Designing a minibinder for the DUF3347 domain-containing protein of Aliifodinibius salipaludis

Target sequence: MTAYGQKHQHNDHLFEMLEHYMEVKDALTEDDESEAREHLKNLSEEAKNNEEMKSHEDHAEMHAEHHGQMLEALGNAQSADNIDDFRSAFADISKHLAKAVENQDYEGGEELHLQYCPMANNNDGAHWLSRNEEIINPYMGEKMPSCGVQKEHVDY

Starting binder: QRHNFDFEIKDLDEEEVIKLLRALKKAYKKNPELREAVLKQIEKIERELDSDVMEFIEKILKELKNQ

Here is the predicted structure of the unmutated complex.
Amino acid sequence: MTAYGQKHQHNDHLFEMLEHYMEVKDALTEDDESEAREHLKNLSEEAKNNEEMKSHEDHAEMHAEHHGQMLEALGNAQSADNIDDFRSAFADISKHLAKAVENQDYEGGEELHLQYCPMANNNDGAHWLSRNEEIINPYMGEKMPSCGVQKEHVDY
Amino acid sequence: QRHNFDFEIKDLDEEEVIKLLRALKKAYKKNPELREAVLKQIEKIERELDSDVMEFIEKILKELKNQ
């Protein structure tokens, strides 16, 4: 395997998780629970495949902890009875995915922004990841689409 | 590039806080069911900032509470 292929395989899994995540996020910005759940299936399958395919070195203990927390959040989203509980689980998914991006030194070559709305998750506040600087809130949906801030954009 | 993925309102500069307050004001007008929650968040923001924006926050709170 070439060096490009091996590095690409590792970044491909996180990239694919981010792509599926963005589809869930975009559906939630439109208050579309059924579409969000459809894309959540793809995100969940990618998360499981990534862990089964990896032999771990220096990251084994940290990756295992994030894997468990990510799978738990995905499970909570799958079992949620309504969009509010789904969004609460989505906040946890967002948190763990952001930590994975940071911990893996992800260099996908595309913009990735960490955004925040203090009213999200019953006024507890929540973060999300976006490819765009524009604030389109996945927690408040059409009620408050522009509720959000970001400190700085991050290039990946 | 170095970055920090973990931030809260207290880490925002004045420009970002003003943008957030404008969004909250817009939400207050558009969504009567959220008005109490919006006021609560604006008051929380007021308490958490070493604020160069206190005059702006006070104007917003006065306007919203007098409606």

All structures and effects on binding described here come from computer prediction, not from laboratory measurement.

1. Is the target predicted to be bound less tightly after Leu34Ala? Yes, less tightly. Leu34, in the binder's second helix, rests against the target's Met144, whereas the alanine design cannot be placed reliably on the target. A methyl group may be too short to maintain this hydrophobic contact. The starting binder remains the incumbent, the best design so far.

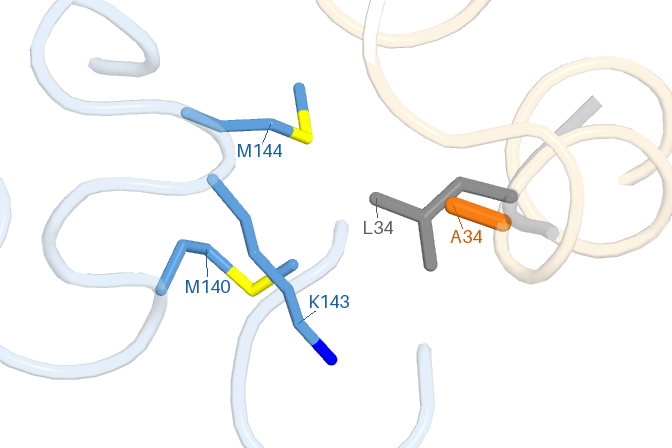
Leu34Ala overlaid on the earlier pose near the target's Met140, Lys143 and Met144, with the old side chain gray, the new one orange and target residues blue. Here and below, any dashes link polar atoms that lie close in one sampled model; the text counts only contacts that most of the models share.

2. Does Gln41Thr undermine the incumbent's predicted binding? No, it builds on it, and this design takes over. In the second helix, glutamine hydrogen-bonds to the target's backbone at Pro118 and Asn123. Threonine keeps contact with Pro118 and a hydrogen bond to Asn123, but leaves Met119. Elsewhere some hydrophobic contacts go, while the binder's Asp11 gains a backbone hydrogen bond, and its Glu16 a salt bridge, with the target's Lys151. The shorter side chain may let the binder settle differently.

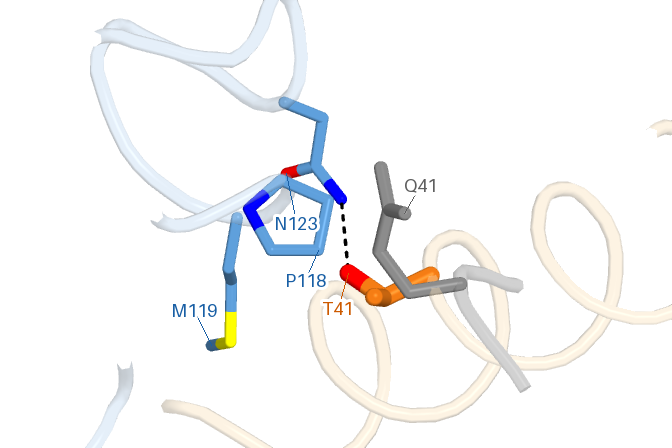
Gln41Thr beside the target's Pro118, Met119 and Asn123.

3. In which direction does Val38Leu push predicted binding? Downward. Valine, in the second helix, touches the target's Met119, and leucine reaches Met144 too. However, the binder's Leu24 loses Met144, and its Phe7 loses the target's Gln115 and Val149. The extra bulk may displace useful neighbors, and valine stays.

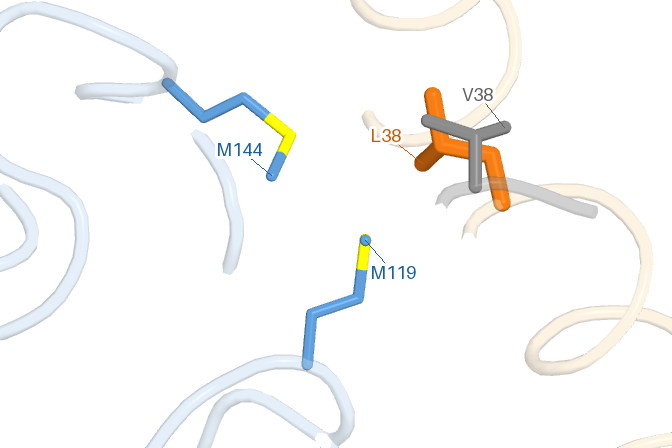
Val38Leu with the target's Met119 and Met144.

4. Does the Leu24Tyr design gain or lose affinity against the incumbent? Neither; computed affinity is roughly conserved. In the first helix, leucine touches the target's Met144, and tyrosine adds Met119 and Cys147. The ring seems to fit these sulfur-containing side chains, but contacts shifting elsewhere may cancel any benefit. Leucine is kept.

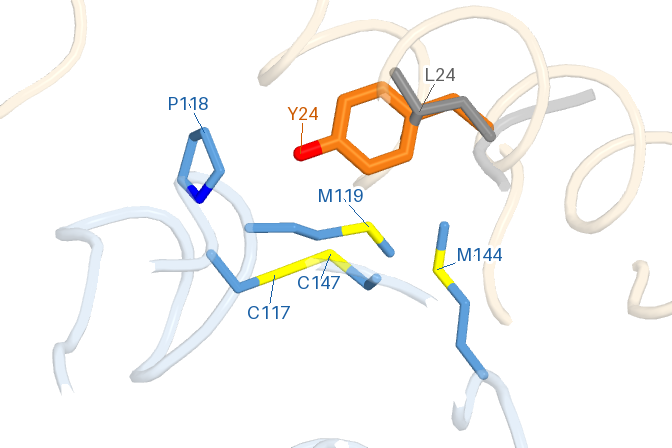
Leu24Tyr among the target's Met119, Met144 and Cys147.

5. Is predicted binding enhanced by Asp11Trp? No, it is greatly diminished. Asp11, in the loop before the binder's first helix, hydrogen-bonds through its backbone to the target's Lys151. Tryptophan loses that bond and lies against the target's Pro118, while the binder's Phe7 leaves the target's Gln115, Tyr116 and Val149. The large ring appears to pull the loop out of position, and the edit is dropped.

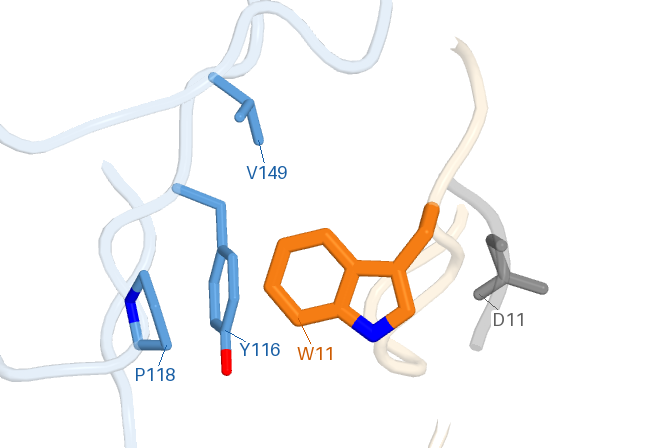
Asp11Trp near the target's Tyr116, Pro118 and Val149.

6. Suppose Asn31Tyr were introduced: what would happen to predicted binding? It would likely improve, making this design the incumbent. In the loop between the binder's helices, asparagine hydrogen-bonds to the backbone of the target's Lys143. Tyrosine lies against that residue instead, and an aromatic ring suits lysine's long hydrocarbon stem. The binder's Leu20 also gains the target's Cys147, Gly148 and Val149, which may contribute.

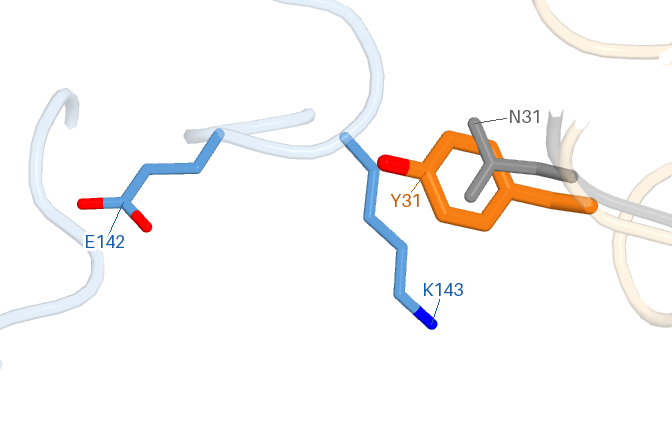
Asn31Tyr next to the target's Glu142 and Lys143.

7. Will the modelled hold on the target be looser after Phe5Asn? Yes, much looser. Phe5, in the binder's N-terminal loop, contacts the target's Val101, Glu102 and Leu114. Asparagine finds no stable partner, and the binder's Phe7 loses its backbone hydrogen bond to the target's His127. A small polar group probably cannot anchor the loop on this largely hydrophobic patch, so phenylalanine stays.

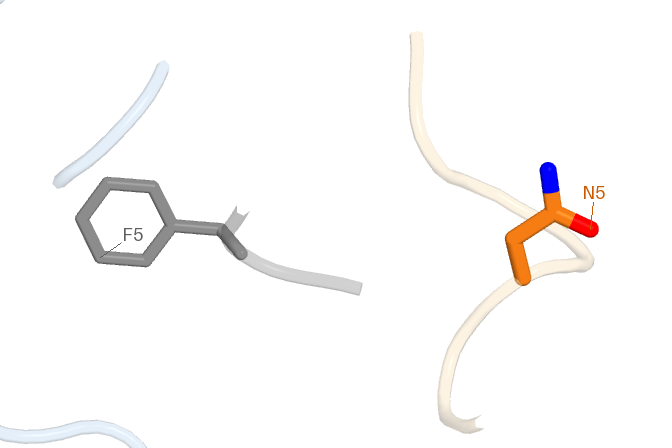
Phe5Asn, with the old binder overlaid on the new pose and no target residue near enough to draw.

8. Does Asp11Arg undermine what the incumbent does well? Yes, it is predicted to weaken binding and is set aside. Arginine makes no lasting contact with the target. As with tryptophan, the backbone bond to the target's Lys151 passes to the binder's Asp6, and its Phe7 loses contacts. Charge repulsion from the lysine may play a part, but both edits suggest that the loop sits best with a short, acidic residue here.

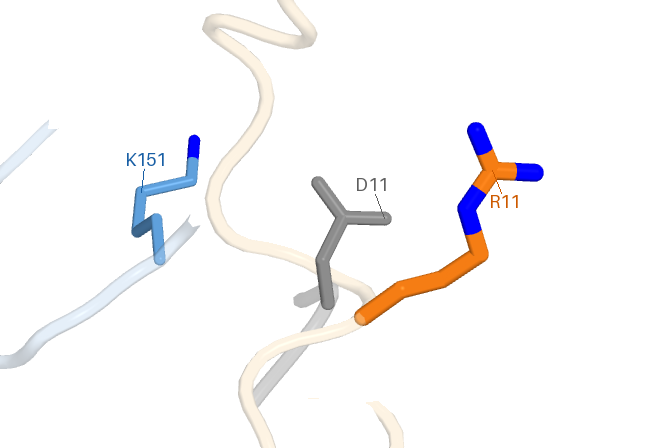
Asp11Arg near the target's Lys151.

9. Which way does Glu16His move computed binding? Sharply downward. Glu16, in the first helix, touches the target's Val149 and forms a salt bridge with its Lys151. Histidine keeps only Val149, and the binder's Phe7 loses its backbone bond to the target's His127. The charge pair probably helps hold this end of the binder in place, and glutamate is retained.

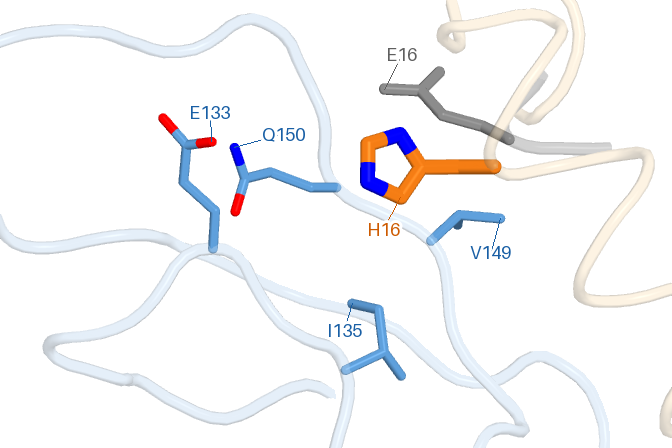
Glu16His, with the old binder overlaid on the new pose, near the target's Ile135, Val149 and Gln150.

10. Is affinity gained or lost with Leu24Phe? Neither; it is predicted to stay about level. In the current incumbent, leucine touches the target's Met119. Phenylalanine adds Met144 and Cys147, matching the contacts tyrosine made, while a few contacts lapse elsewhere. This site apparently accepts a ring without rewarding it, so leucine remains.

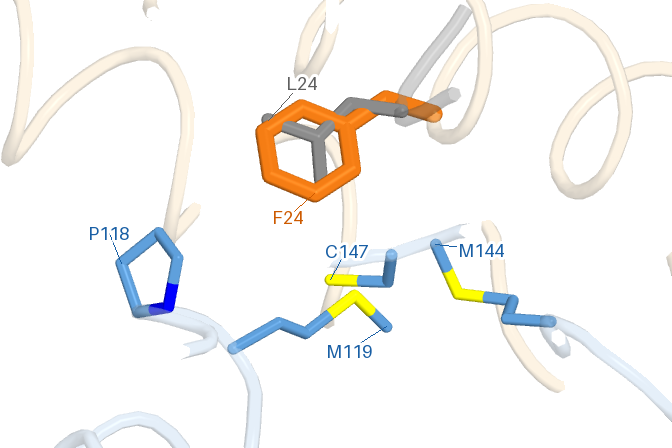
Leu24Phe among the target's Pro118, Met119, Met144 and Cys147.

11. Does Leu12Tyr enhance modelled binding? No, it diminishes it. Leu12, in the N-terminal loop, touches the target's Val149, and tyrosine extends to Tyr116, Gln150 and Lys151 as well. Meanwhile the binder's Phe7 loses the target's Leu114 and Gln115. The new ring may compete with Phe7 for space, and the edit is discarded.

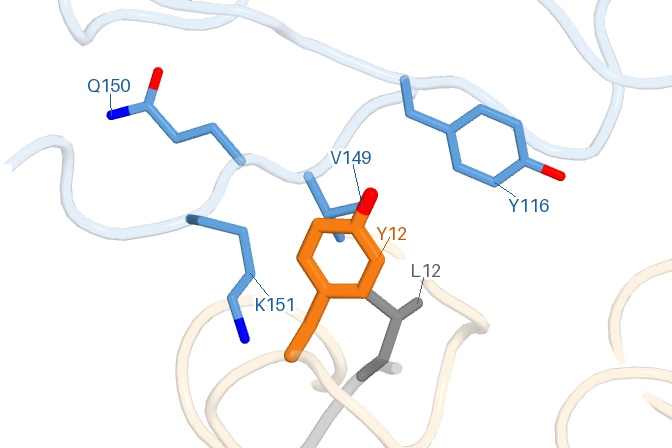
Leu12Tyr against the target's Tyr116, Val149, Gln150 and Lys151.

12. If Thr41Leu were introduced, what would become of predicted binding? It would probably weaken greatly. The incumbent's threonine touches the target's Pro118 and Met119 and hydrogen-bonds to Asn123. The leucine design yields no trustworthy arrangement, so its contacts are uncertain. Unlike glutamine and threonine, leucine has no side-chain group for hydrogen bonding, which may be what this site needs. Threonine stays.

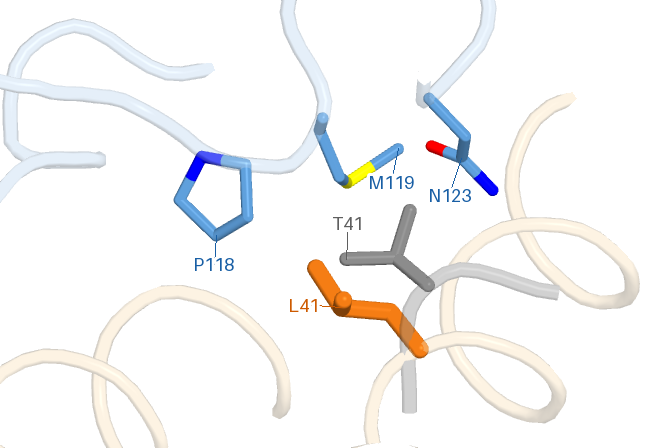
Thr41Leu beside the target's Pro118, Met119 and Asn123.

13. Is the target expected to be held less tightly after Arg2Trp? Yes, far less tightly. Near the binder's N-terminus, arginine only grazes the target's Asp105, and tryptophan makes no consistent contact. The binder's Ile9 and Glu16 also lose contact with the target's Tyr116 and Lys151, respectively. The small local change does not explain so large a drop. Arginine is kept.

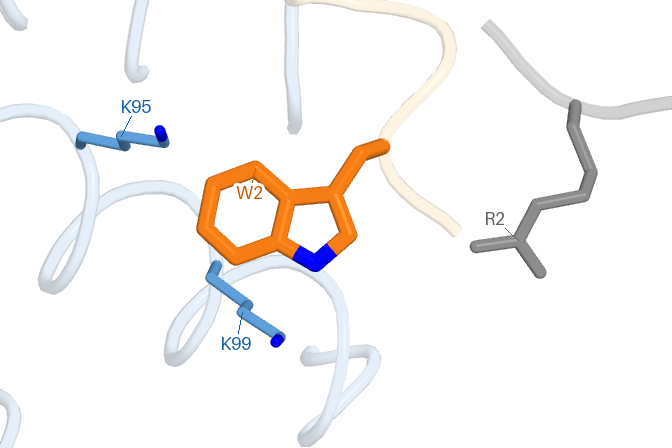
Arg2Trp, with the old binder overlaid on the new pose, near the target's Lys95 and Lys99.

14. Does Ile9Val undermine the incumbent's computed binding? No, it builds on it, and the edit is carried forward. In the N-terminal loop, isoleucine touches the target's Tyr116 and Pro118, and valine keeps only Pro118. The binder's Lys44 trades hydrogen bonds to the target's backbone at Asn123 and Asp124 for contact with Pro118. The smaller side chain may fit more easily, though the contacts do not clearly account for the gain.

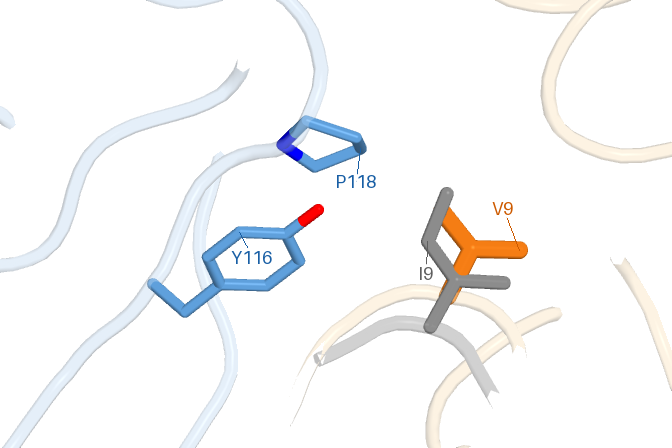
Ile9Val with the target's Tyr116 and Pro118.

15. In which direction does Ala23Val push modelled binding? Downward. Alanine, in the first helix, touches the target's Cys147. Valine adds Ser146, but the binder's Leu20 loses Cys147. The branched side chain may prop the helix away from the target, and alanine stays.

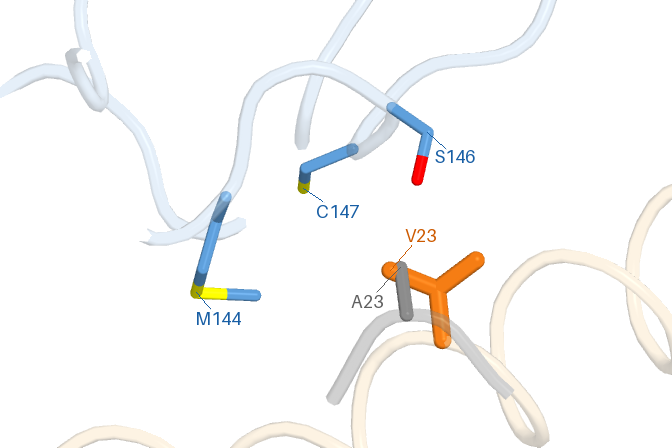
Ala23Val near the target's Met144, Ser146 and Cys147.

16. Does the Phe5Tyr design gain or lose predicted affinity? Neither; it is about conserved, and the incumbent stands. Phenylalanine now sits against the target's Ala98 and Leu114. Tyrosine keeps Ala98 but exchanges Leu114 for Lys99 and Glu102, polar neighbors that may suit its hydroxyl. Together with the asparagine result, this suggests that the ring is what matters.

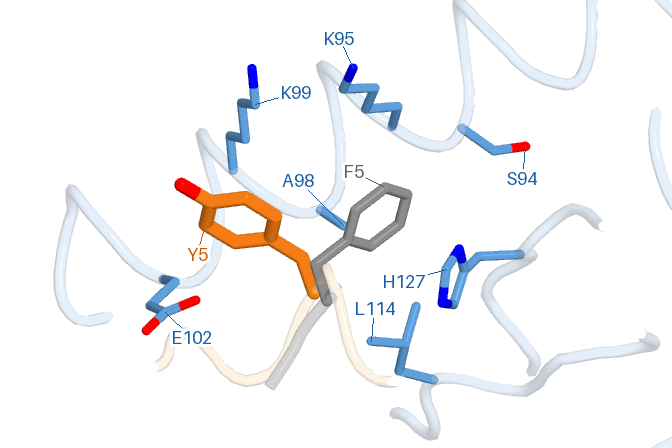
Phe5Tyr among the target's Ala98, Lys99, Glu102 and Leu114.

The best design carries Gln41Thr, Asn31Tyr and Ile9Val. It is predicted to bind far better than the starting binder, with a confidently modelled interface.

Final binder: QRHNFDFEVKDLDEEEVIKLLRALKKAYKKYPELREAVLKTIEKIERELDSDVMEFIEKILKELKNQ

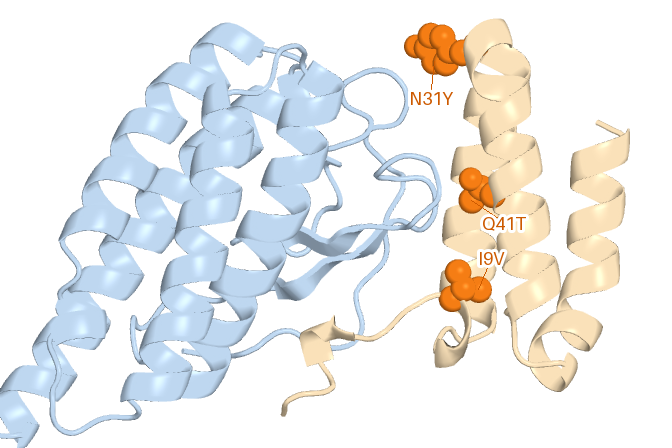
The final complex, with the target pale blue, the binder pale orange and side chains that differ from the start as orange spheres.

In the binder's N-terminal loop, the predictions favor an aromatic residue at position 5, by the target's Ala98, and valine at 9, against its Pro118. The binder's Phe7, never edited, lies along the target's Leu114, Gln115, Tyr116 and His127, and many weaker designs disturb it. Near the target's Lys151, the predictions favor the acidic Asp11 and Glu16 on the binder.

Along the helices, they favor modest hydrophobic side chains, the binder's Leu20, Ala23, Leu34 and Val38, over the target's Pro118, Met119, Met144 and Cys147. Binder position 31 prefers tyrosine against the target's Lys143, and position 41 a small hydrogen-bonding residue by its Asn123.

The predictions argue against extra bulk at binder positions 11, 12, 23 and 38, shrinking Leu34, tryptophan at 2, and removing the ring at 5, the charge at 16 or the polar group at 41. Rings at 24 are tolerated but bring no predicted gain: touching more of this target does not by itself make a better design.